A binder at this site has to cover nonpolar side chains spread across strands and helices while accommodating the charged residues around them. The site belongs to a nucleotide-diphospho-sugar transferase domain-containing protein from Paenibacillus, and the binder was a helical minibinder of 64 residues.

Target sequence: MVFMVSYATARFYKSQKKLRRSALQYGVDQVIPIRDKDLASTSFYEKNKKILQQPRGGGYWLWKPYIIFKAMSKAKENDMIIYSDSGMEVIRPLDPLIDICKRQGGIMLFRAHNLLNKAWTKRDCFALMKCDSEDYWNAEQLMGSFCLFMNNQKNKAFVKEWLTYCLDERILTDIANQCGLNNFPEFKDHRHDQSVLSLLAVKHKIEVYRAPCQHGDRYKIQKFRHAGECSSYAAKPYKNSPYGTLLNHHRKKD

Starting binder sequence: SEERLYRRLQFVVDLHIDMGSEYKSLEEKFGMTLEEVREKLARGRGITIAQVREFLRLLNESLD

Computed backbone of the complex, before any changes:
């Protein structure tokens, strides 16, 4: 079975409905739209109010690894769990992604393209995750907006680790660094849940793929490295990503 | 298949209960609570395939 979970605050409820319709049209068996008001009634919300009441990202996106983990906890072995941001629309069948995910260990994560971790990850995140070395600093960010997990114990453990690190406000939120080290000179902003995911992918040596939305189109066929179009850290062709554009990443609000 | 419908309903009900989603109008129309539906699905009896189809139909209407 293929299940999708999404999350929306009130200004994204319309986009969440559009996502649901488009996903069901293209072969997702069921889509579970979770809303901020649904989450607010849970014991998870009560235990984590300090983070979840903060306006940025509806609680710094802490809800994201939680809802994915809960969906995996309710699914059967080998069900596919897809997370999608409500700012996405499915425009073609997702079968190419589902098939790759099953063949490649059951986790499918996508590059955000041309975003280096050292520019987009707070120093506490590197330090407290014990990911404070050159292999982590120089890796690219992954999309926090779309991911696939085949449901098994190993992949549940990966999402649980993602959640567990996100529960630490020093790692997740914008509070000042407490590890005694400064951000890199290149630092622009913290990507929160996405930064945690991006470091875990390096730690666990997860294969990464070309973005399946319009943002990945110019990396579909790579002939030469070009300044500004392909970072030195994405030097190899995306031979593992033969699919076309399957998602429209529109970010429209109500 | 009928098994796919049972599995769709089981997943939807389990996740919505855990996420604290309110469905009082749906429960009234269907004549069962989400918790009663979950219990019947777990026992493997007390809910018919016709009831499963009707619940999924009503649920999809409430989400659209």
């Amino acid at each position: 079975m293929v299940f999708m979970v999404s999350y929306a605050t009130a200004r994204f409820y319309k986009s969440q409905k559009k996502l649901r319709r488009s996903a069901l049209q293209y072969g997702v068996d069921q889509v579970i739209p979770i809303r901020d008001k649904d989450l607010a009634s849970t014991s998870f919300y009560e235990k984590n109010k300090k983070i979840l009441q903060q306006p940025r990202g509806g609680g710094y996106w802490l809800w994201k690894p939680y809802i994915i983990f809960k969906a995996m906890s309710k699914a059967k072995e080998n069900d596919m769990i897809i997370y999608s941001d409500s700012g996405m629309e499915v425009i073609r069948p997702l079968d190419p992604l589902i098939d790759i995910c099953k063949r490649q260990g059951g986790i499918m994560l996508f590059r955000a393209h041309n975003l280096l971790n050292k520019a987009w990850t707070k120093r506490d995140c590197f330090a407290l995750m014990k990911c404070d070395s050159e292999d982590y600093w120089n890796a690219e960010q992954l999309m926090g907006s779309f991911c696939l997990f085949m449901n098994n114990q190993k992949n549940k453990a990966f999402v649980k680790e993602w959640l567990t690190y996100c529960l630490d406000e020093r790692i997740l939120t914008d509070i000042a660094n407490q590890c005694g080290l400064n951000n890199f000179p290149e630092f622009k902003d913290h990507r929160h849940d996405q930064s945690v995911l991006s470091l875990l992918a390096v730690k666990h040596k997860i294969e990464v793929y070309r973005a399946p939305c319009q943002h990945g189109d110019r990396y579909k066929i790579q002939k030469f490295r070009h300044a500004g179009e392909c970072s030195s850290y994405a030097a190899k062709p995306y031979k593992n990503s033969p699919y076309g554009t399957l998602l429209n990443h529109h970010r429209k609000k109500d | 298949s009928e098994e796919r419908l049972y599995r769709r309903l089981q997943f939807v009900v389990d996740l919505h209960i855990d996420m604290g989603s309110e469905y009082k109008s749906l429960e009234e129309k269907f004549g069962m609570t989400l918790e009663e539906v979950r219990e019947k699905l777990a026992r493997g009896r007390g809910i018919t395939i016709a009831q499963v189809r009707e619940f999924l139909r009503l649920l999809n209407e409430s989400l659209d």

All structures and binding changes described here were predicted by computation, and none was observed in an experiment.

## Trial 1: L56Y

Leu56, in the binder's fourth helix, only grazed the target's Gln30. Replacing it with tyrosine left predicted binding about the same. The tyrosine lay against Gln30 and formed a hydrogen bond with it, perhaps merely replacing one made to water. The starting design was retained.

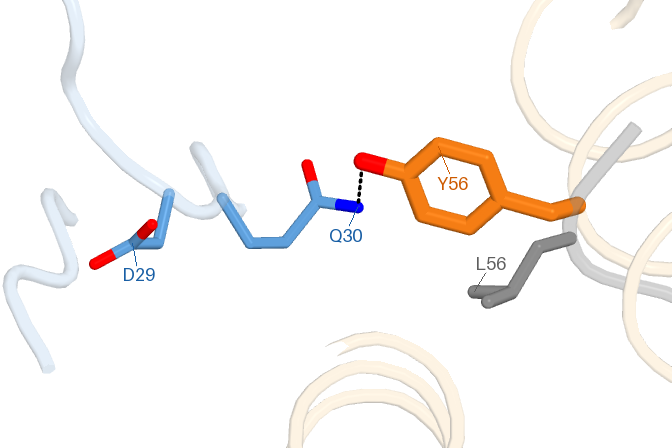
L56Y near the target's Asp29 and Gln30, with the old side chain gray, the new one orange and target residues blue. Only one of the repeated predictions is pictured each time, with dashes for its possible hydrogen bonds; some don't hold up in repeat predictions, and the text doesn't count them.

## Trial 2: Q10R

Q10R placed a positive charge in the binder's first helix, where Gln10 had brushed the target's Lys76. The calculation showed no preference, and the mutation was dropped. Arg10 found no lasting partner, suggesting that this position contributed little.

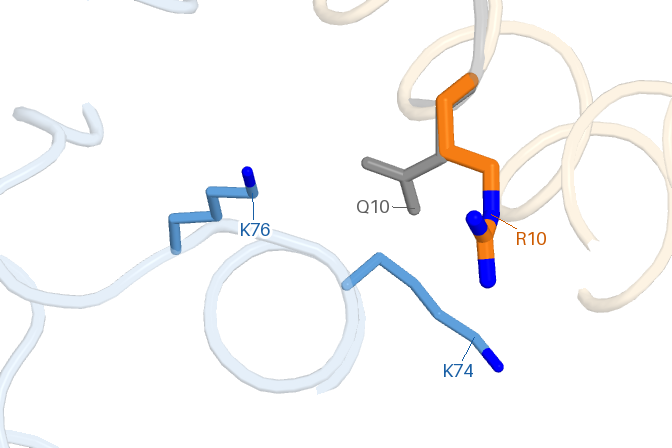
Q10R with the target's Lys74 and Lys76.

## Trial 3: R4L

Leucine replaced Arg4, a first-helix residue that rested on the target's Met1 and formed a salt bridge with its Asp29. The variant came out level in the prediction and was not kept. Leu4 still touched Met1, so the lost salt bridge appeared dispensable.

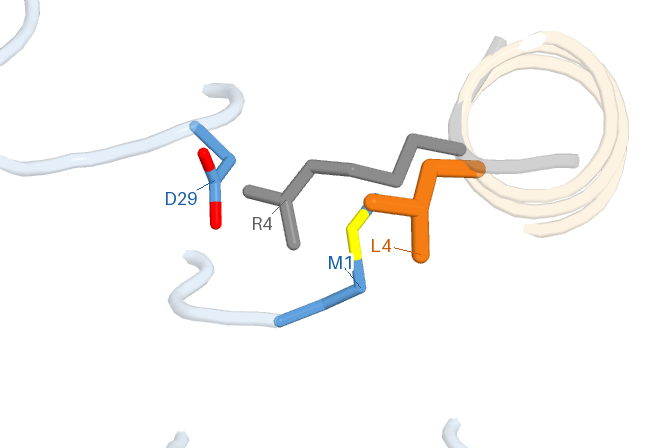
R4L with the target's Met1 and Asp29.

## Trial 4: M19R

At the end of the binder's first helix, Met19 lay against the target's Ile34, Tyr66 and Lys70. Mutating it to arginine was predicted to diminish binding, so methionine stayed. Arg19 instead formed a salt bridge with the target's Asp38 and a hydrogen bond to its Pro33 backbone, but came close to the like charge of its Arg35. The binder's Asp18 also lost its salt bridge to Lys70. The new polar contacts probably could not repay the loss of nonpolar packing.

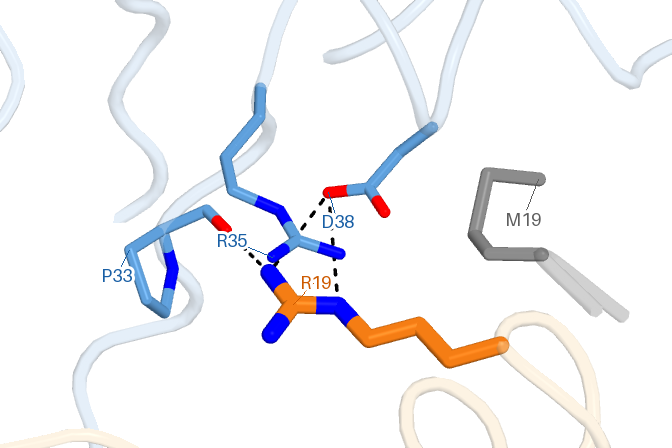
M19R with the target's Pro33, Arg35 and Asp38, the old binder overlaid on the new pose.

## Trial 5: R8F

Arg8, in the first helix, touched the target's Met1 and hydrogen-bonded to the backbone of its Asp29. Phenylalanine here was neither favored nor disfavored by the calculation and was set aside. The binder shifted, and the ring met the target's Phe3, Gln30 and Ile32, while the binder's Val12 lost the latter two. One patch of packing may simply have replaced another.

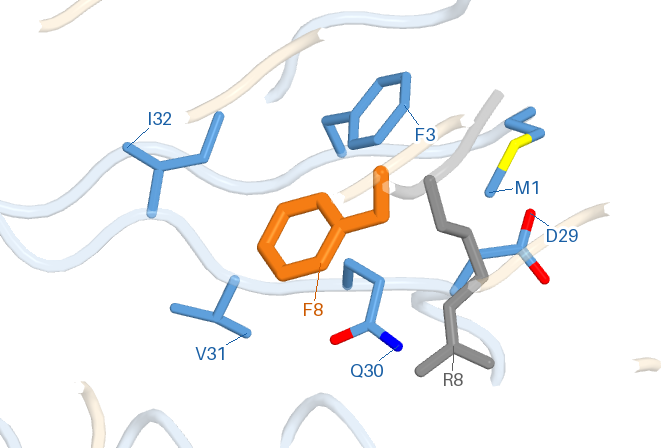
R8F with target residues including Met1, Phe3, Gln30 and Ile32.

## Trial 6: L15Q

L15Q put a polar amide in the first helix, where Leu15 sat against the target's Ile32, Lys70 and Ala71. The variant was expected to be a much weaker binder and was rejected. Gln15 touched the target's Ile32 and Lys74 and hydrogen-bonded to its Lys70 backbone, but lost Ala71. The binder's Asp18 and Met19 also gave up some contacts. Stripping water from an amide in these nonpolar surroundings likely cost more than the hydrogen bond returned.

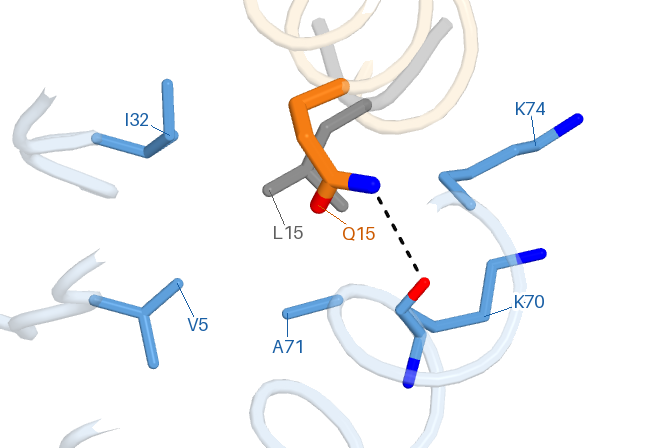
L15Q with the target's Val5, Ile32, Lys70, Ala71 and Lys74.

## Trial 7: F11I

Isoleucine replaced Phe11, whose ring reached from the first helix to the target's Phe3, Ile32, Ala71, Lys74, Ala75 and Ile81. This variant came out behind in the prediction. Of those partners, Ile11 kept only Phe3 and Ala75, suggesting that a smaller, branched side chain could not fill the space. Phenylalanine was retained.

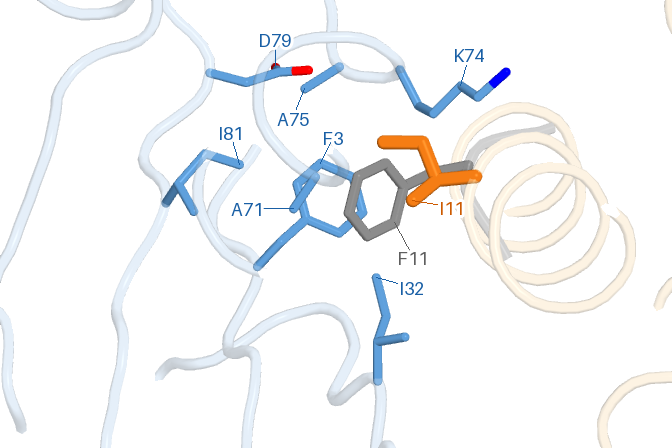
F11I with target residues including Phe3, Ile32, Ala75 and Ile81.

## Trial 8: N60H

Asn60, in the fourth helix, hydrogen-bonded to the target's Arg20. Exchanging it for histidine made no appreciable difference to computed binding. His60 bonded to the same arginine and apparently did the same job. The starting sequence remained the best design so far.

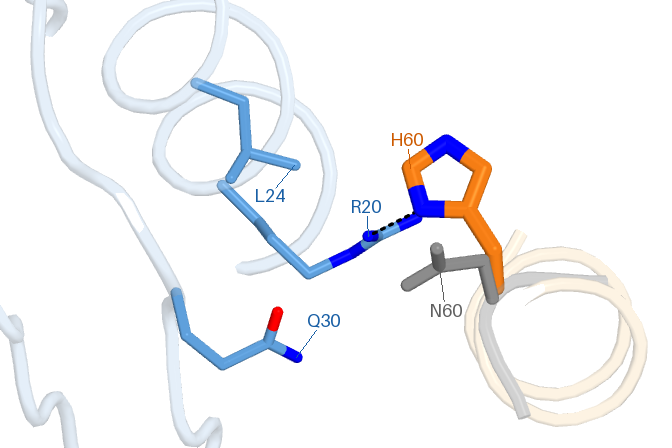
N60H with the target's Arg20, Leu24 and Gln30.

## Trial 9: L63D

L63D introduced a negative charge into the binder's C-terminal tail, where Leu63 leaned on the target's Arg20 and Pro33. The mutation was predicted to boost binding and gave the best design so far. Asp63 formed a salt bridge with the target's Lys17, and an acid plausibly suited this basic patch. Other contacts moved too, so the bridge may not have been the whole reason. For example, Arg20 traded its hydrogen bond with the binder's Asn60 for one with the binder's Leu59 backbone.

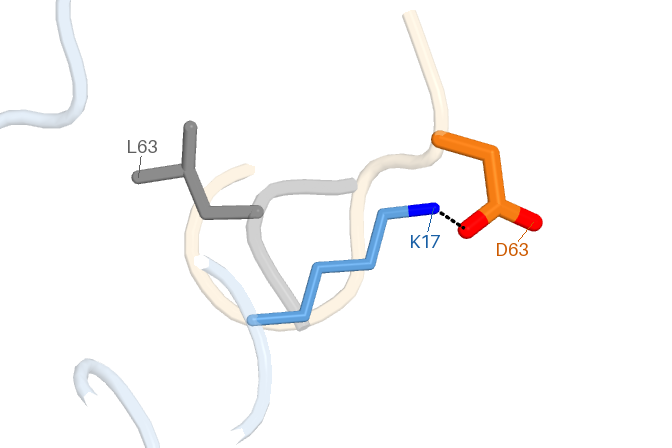
L63D with the target's Lys17, the old binder overlaid on the new pose.

## Trial 10: L15M

With L63D in place, methionine was tried at the binder's Leu15, which still contacted the target's Ile32, Lys70 and Ala71. Expected binding was essentially unchanged, and leucine stayed. Met15 preserved those contacts and also reached the target's Lys74, consistent with a flexible nonpolar chain standing in for leucine.

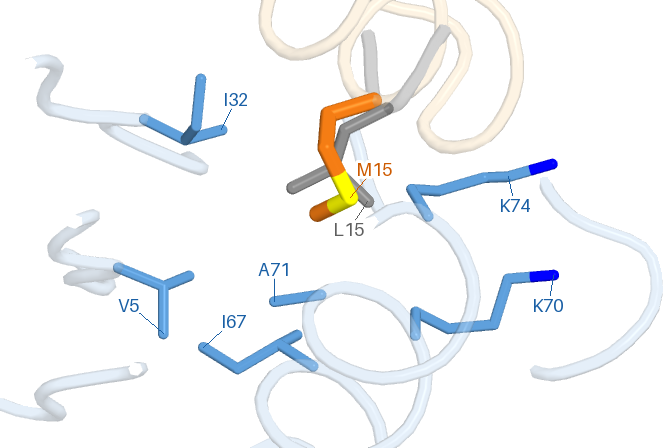
L15M with target residues including Ile32, Lys70, Ala71 and Lys74.

## Trial 11: R8K

Lysine replaced the binder's Arg8, which by now touched the target's Met1, Asp29 and Gln30 and hydrogen-bonded to Gln30 and the Asp29 backbone. The calculation favored the mutation, making R8K/L63D the best design so far. Lys8 kept the interactions with Met1 and Asp29, lost those with Gln30 and added none. The contacts did not explain the gain.

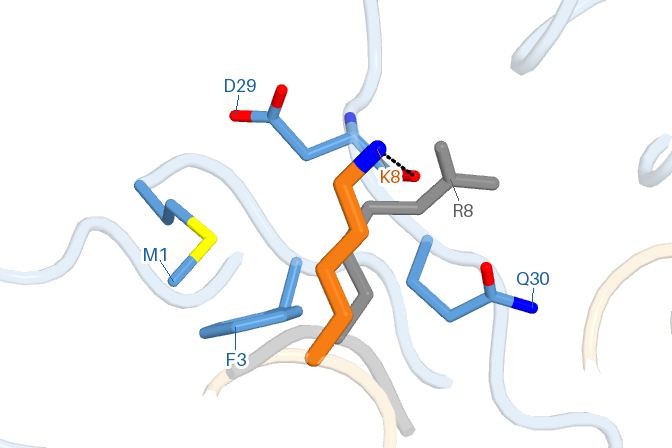
R8K with the target's Met1, Phe3, Asp29 and Gln30.

## Trial 12: L59Y

Leu59, in the fourth helix, engaged the target only through a backbone hydrogen bond to Arg20. With tyrosine in its place, the design was expected to be a stronger binder, and L59Y was carried forward with R8K/L63D. Tyr59 kept that bond and laid its ring against the target's Gln30 and Ile32, probably covering surface that leucine could not reach. Elsewhere, the binder's Val12 gained contact with Ile32, and its Met19 picked up the target's Leu39 and Ser41 while leaving Lys70.

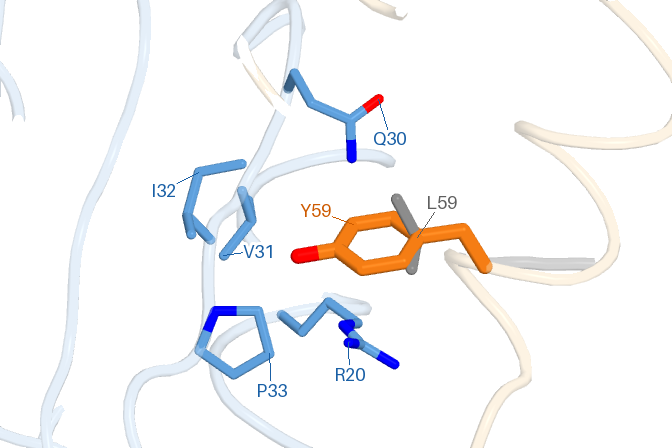
L59Y with the target's Arg20, Gln30, Val31, Ile32 and Pro33.

## Trial 13: M19F

Phenylalanine replaced the binder's Met19, which now lay among the target's Ile34, Leu39, Thr42 and Tyr66, its backbone bonded to Ser41. The prediction put the variant on a par with the best design so far, and it was not adopted. Phe19 kept these partners and added the target's Asp38, Ile67 and Lys70, but the binder's Gly20 lost its hydrogen bond to Ser41. The site seemed to accept extra nonpolar bulk without rewarding it.

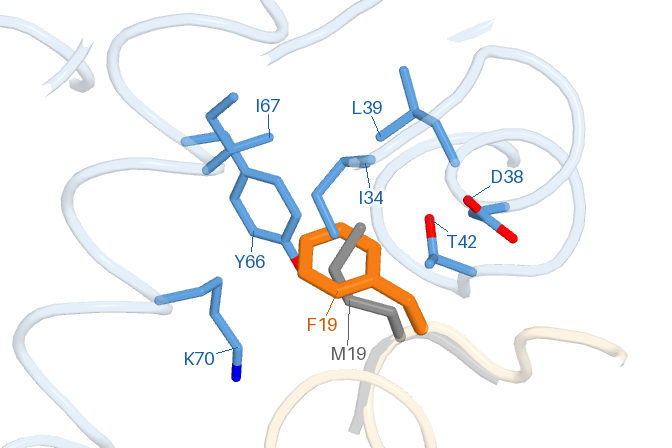
M19F with target residues including Ile34, Leu39, Thr42 and Tyr66.

## Trial 14: E61Q

E61Q removed the charge from Glu61, a fourth-helix residue in only marginal contact with the target's Lys17 and Arg20. Predicted binding held steady, and glutamate was kept. Gln61 only skimmed Arg20, so the position was probably too peripheral for its charge to matter.

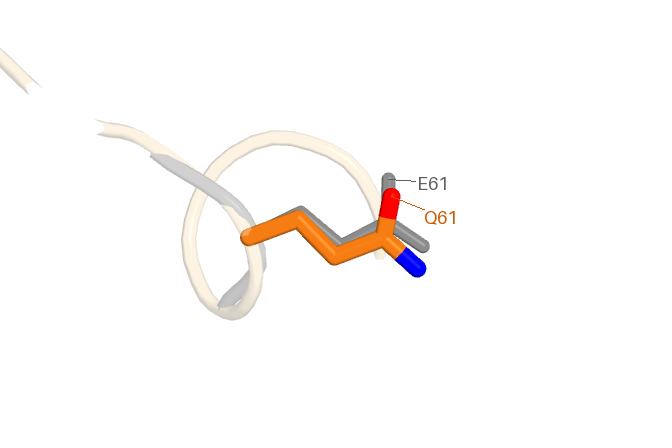
E61Q, with no target residue near enough to be drawn.

## Trial 15: L15F

L15F brought an aromatic ring to the spot where the binder's Leu15 met the target's Ile32, Lys70 and Ala71. It was disfavored by the calculation and discarded. Phe15 kept those neighbors and added the target's Ile34. However, the binder's His16 lost Ile32, and its Met19 and Gly20 lost their backbone hydrogen bonds to the target's Ser41. The rigid ring may have been too bulky to let nearby residues settle.

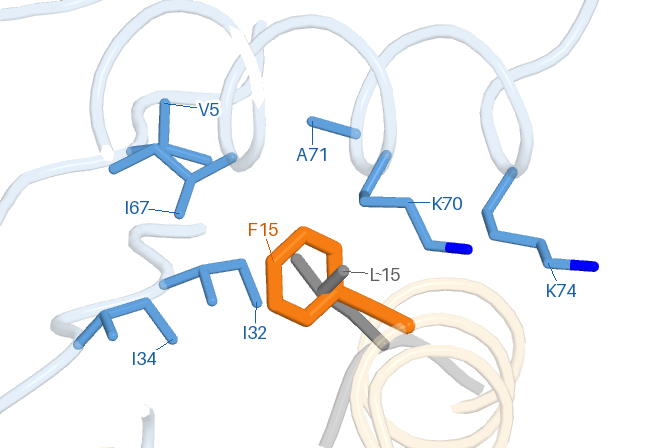
L15F with target residues including Ile32, Ile34, Lys70 and Ala71.

## Trial 16: E61N

The binder's Glu61, at the fringe of the target's Lys17 and Arg20, was changed to the shorter, neutral asparagine. The computed result was roughly a tie, and the mutation was not kept. Like glutamine, Asn61 hardly reached Arg20, again suggesting a minor role.

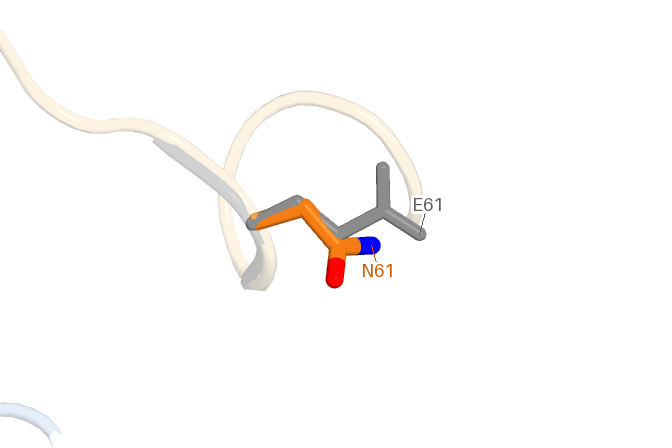
E61N, with no target residue within drawing distance.

## What the target wants from a binder

The best design overall was R8K/L59Y/L63D. It came out far ahead of the start in the prediction, and its interface was modelled with confidence.

Final binder sequence: SEERLYRKLQFVVDLHIDMGSEYKSLEEKFGMTLEEVREKLARGRGITIAQVREFLRLYNESDD

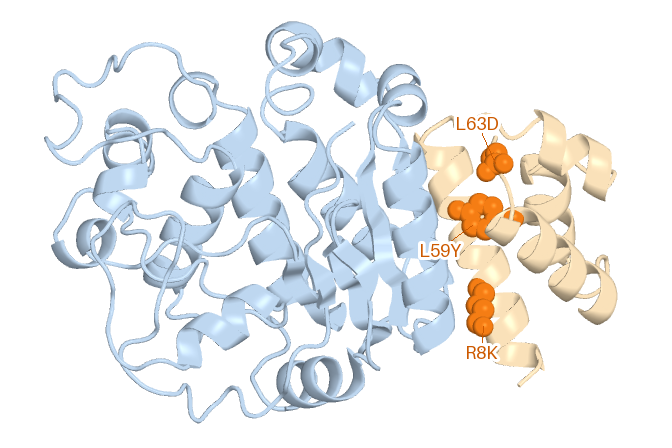
The whole final complex, with the target pale blue, the binder pale orange and the side chains of R8K/L59Y/L63D as orange spheres.

The predictions favored a closely fitted nonpolar face on the binder's first helix. Position 11 did better with an aromatic ring than with isoleucine against the target's Phe3, Ile32 and Ala75. Position 15 suited leucine or methionine, and position 19 suited methionine or phenylalanine near the target's Ile34 and Tyr66. The substitutions to avoid were glutamine at 15 above all, along with phenylalanine at 15, isoleucine at 11 and arginine at 19.

Around that core, the calculation favored lysine at binder position 8, tyrosine at 59 against the target's Gln30 and Ile32, and aspartate at 63 beside the target's Lys17. The mutations tried at binder positions 4, 10, 56, 60 and 61 made little predicted difference, and added contacts alone were an unreliable guide to stronger computed binding.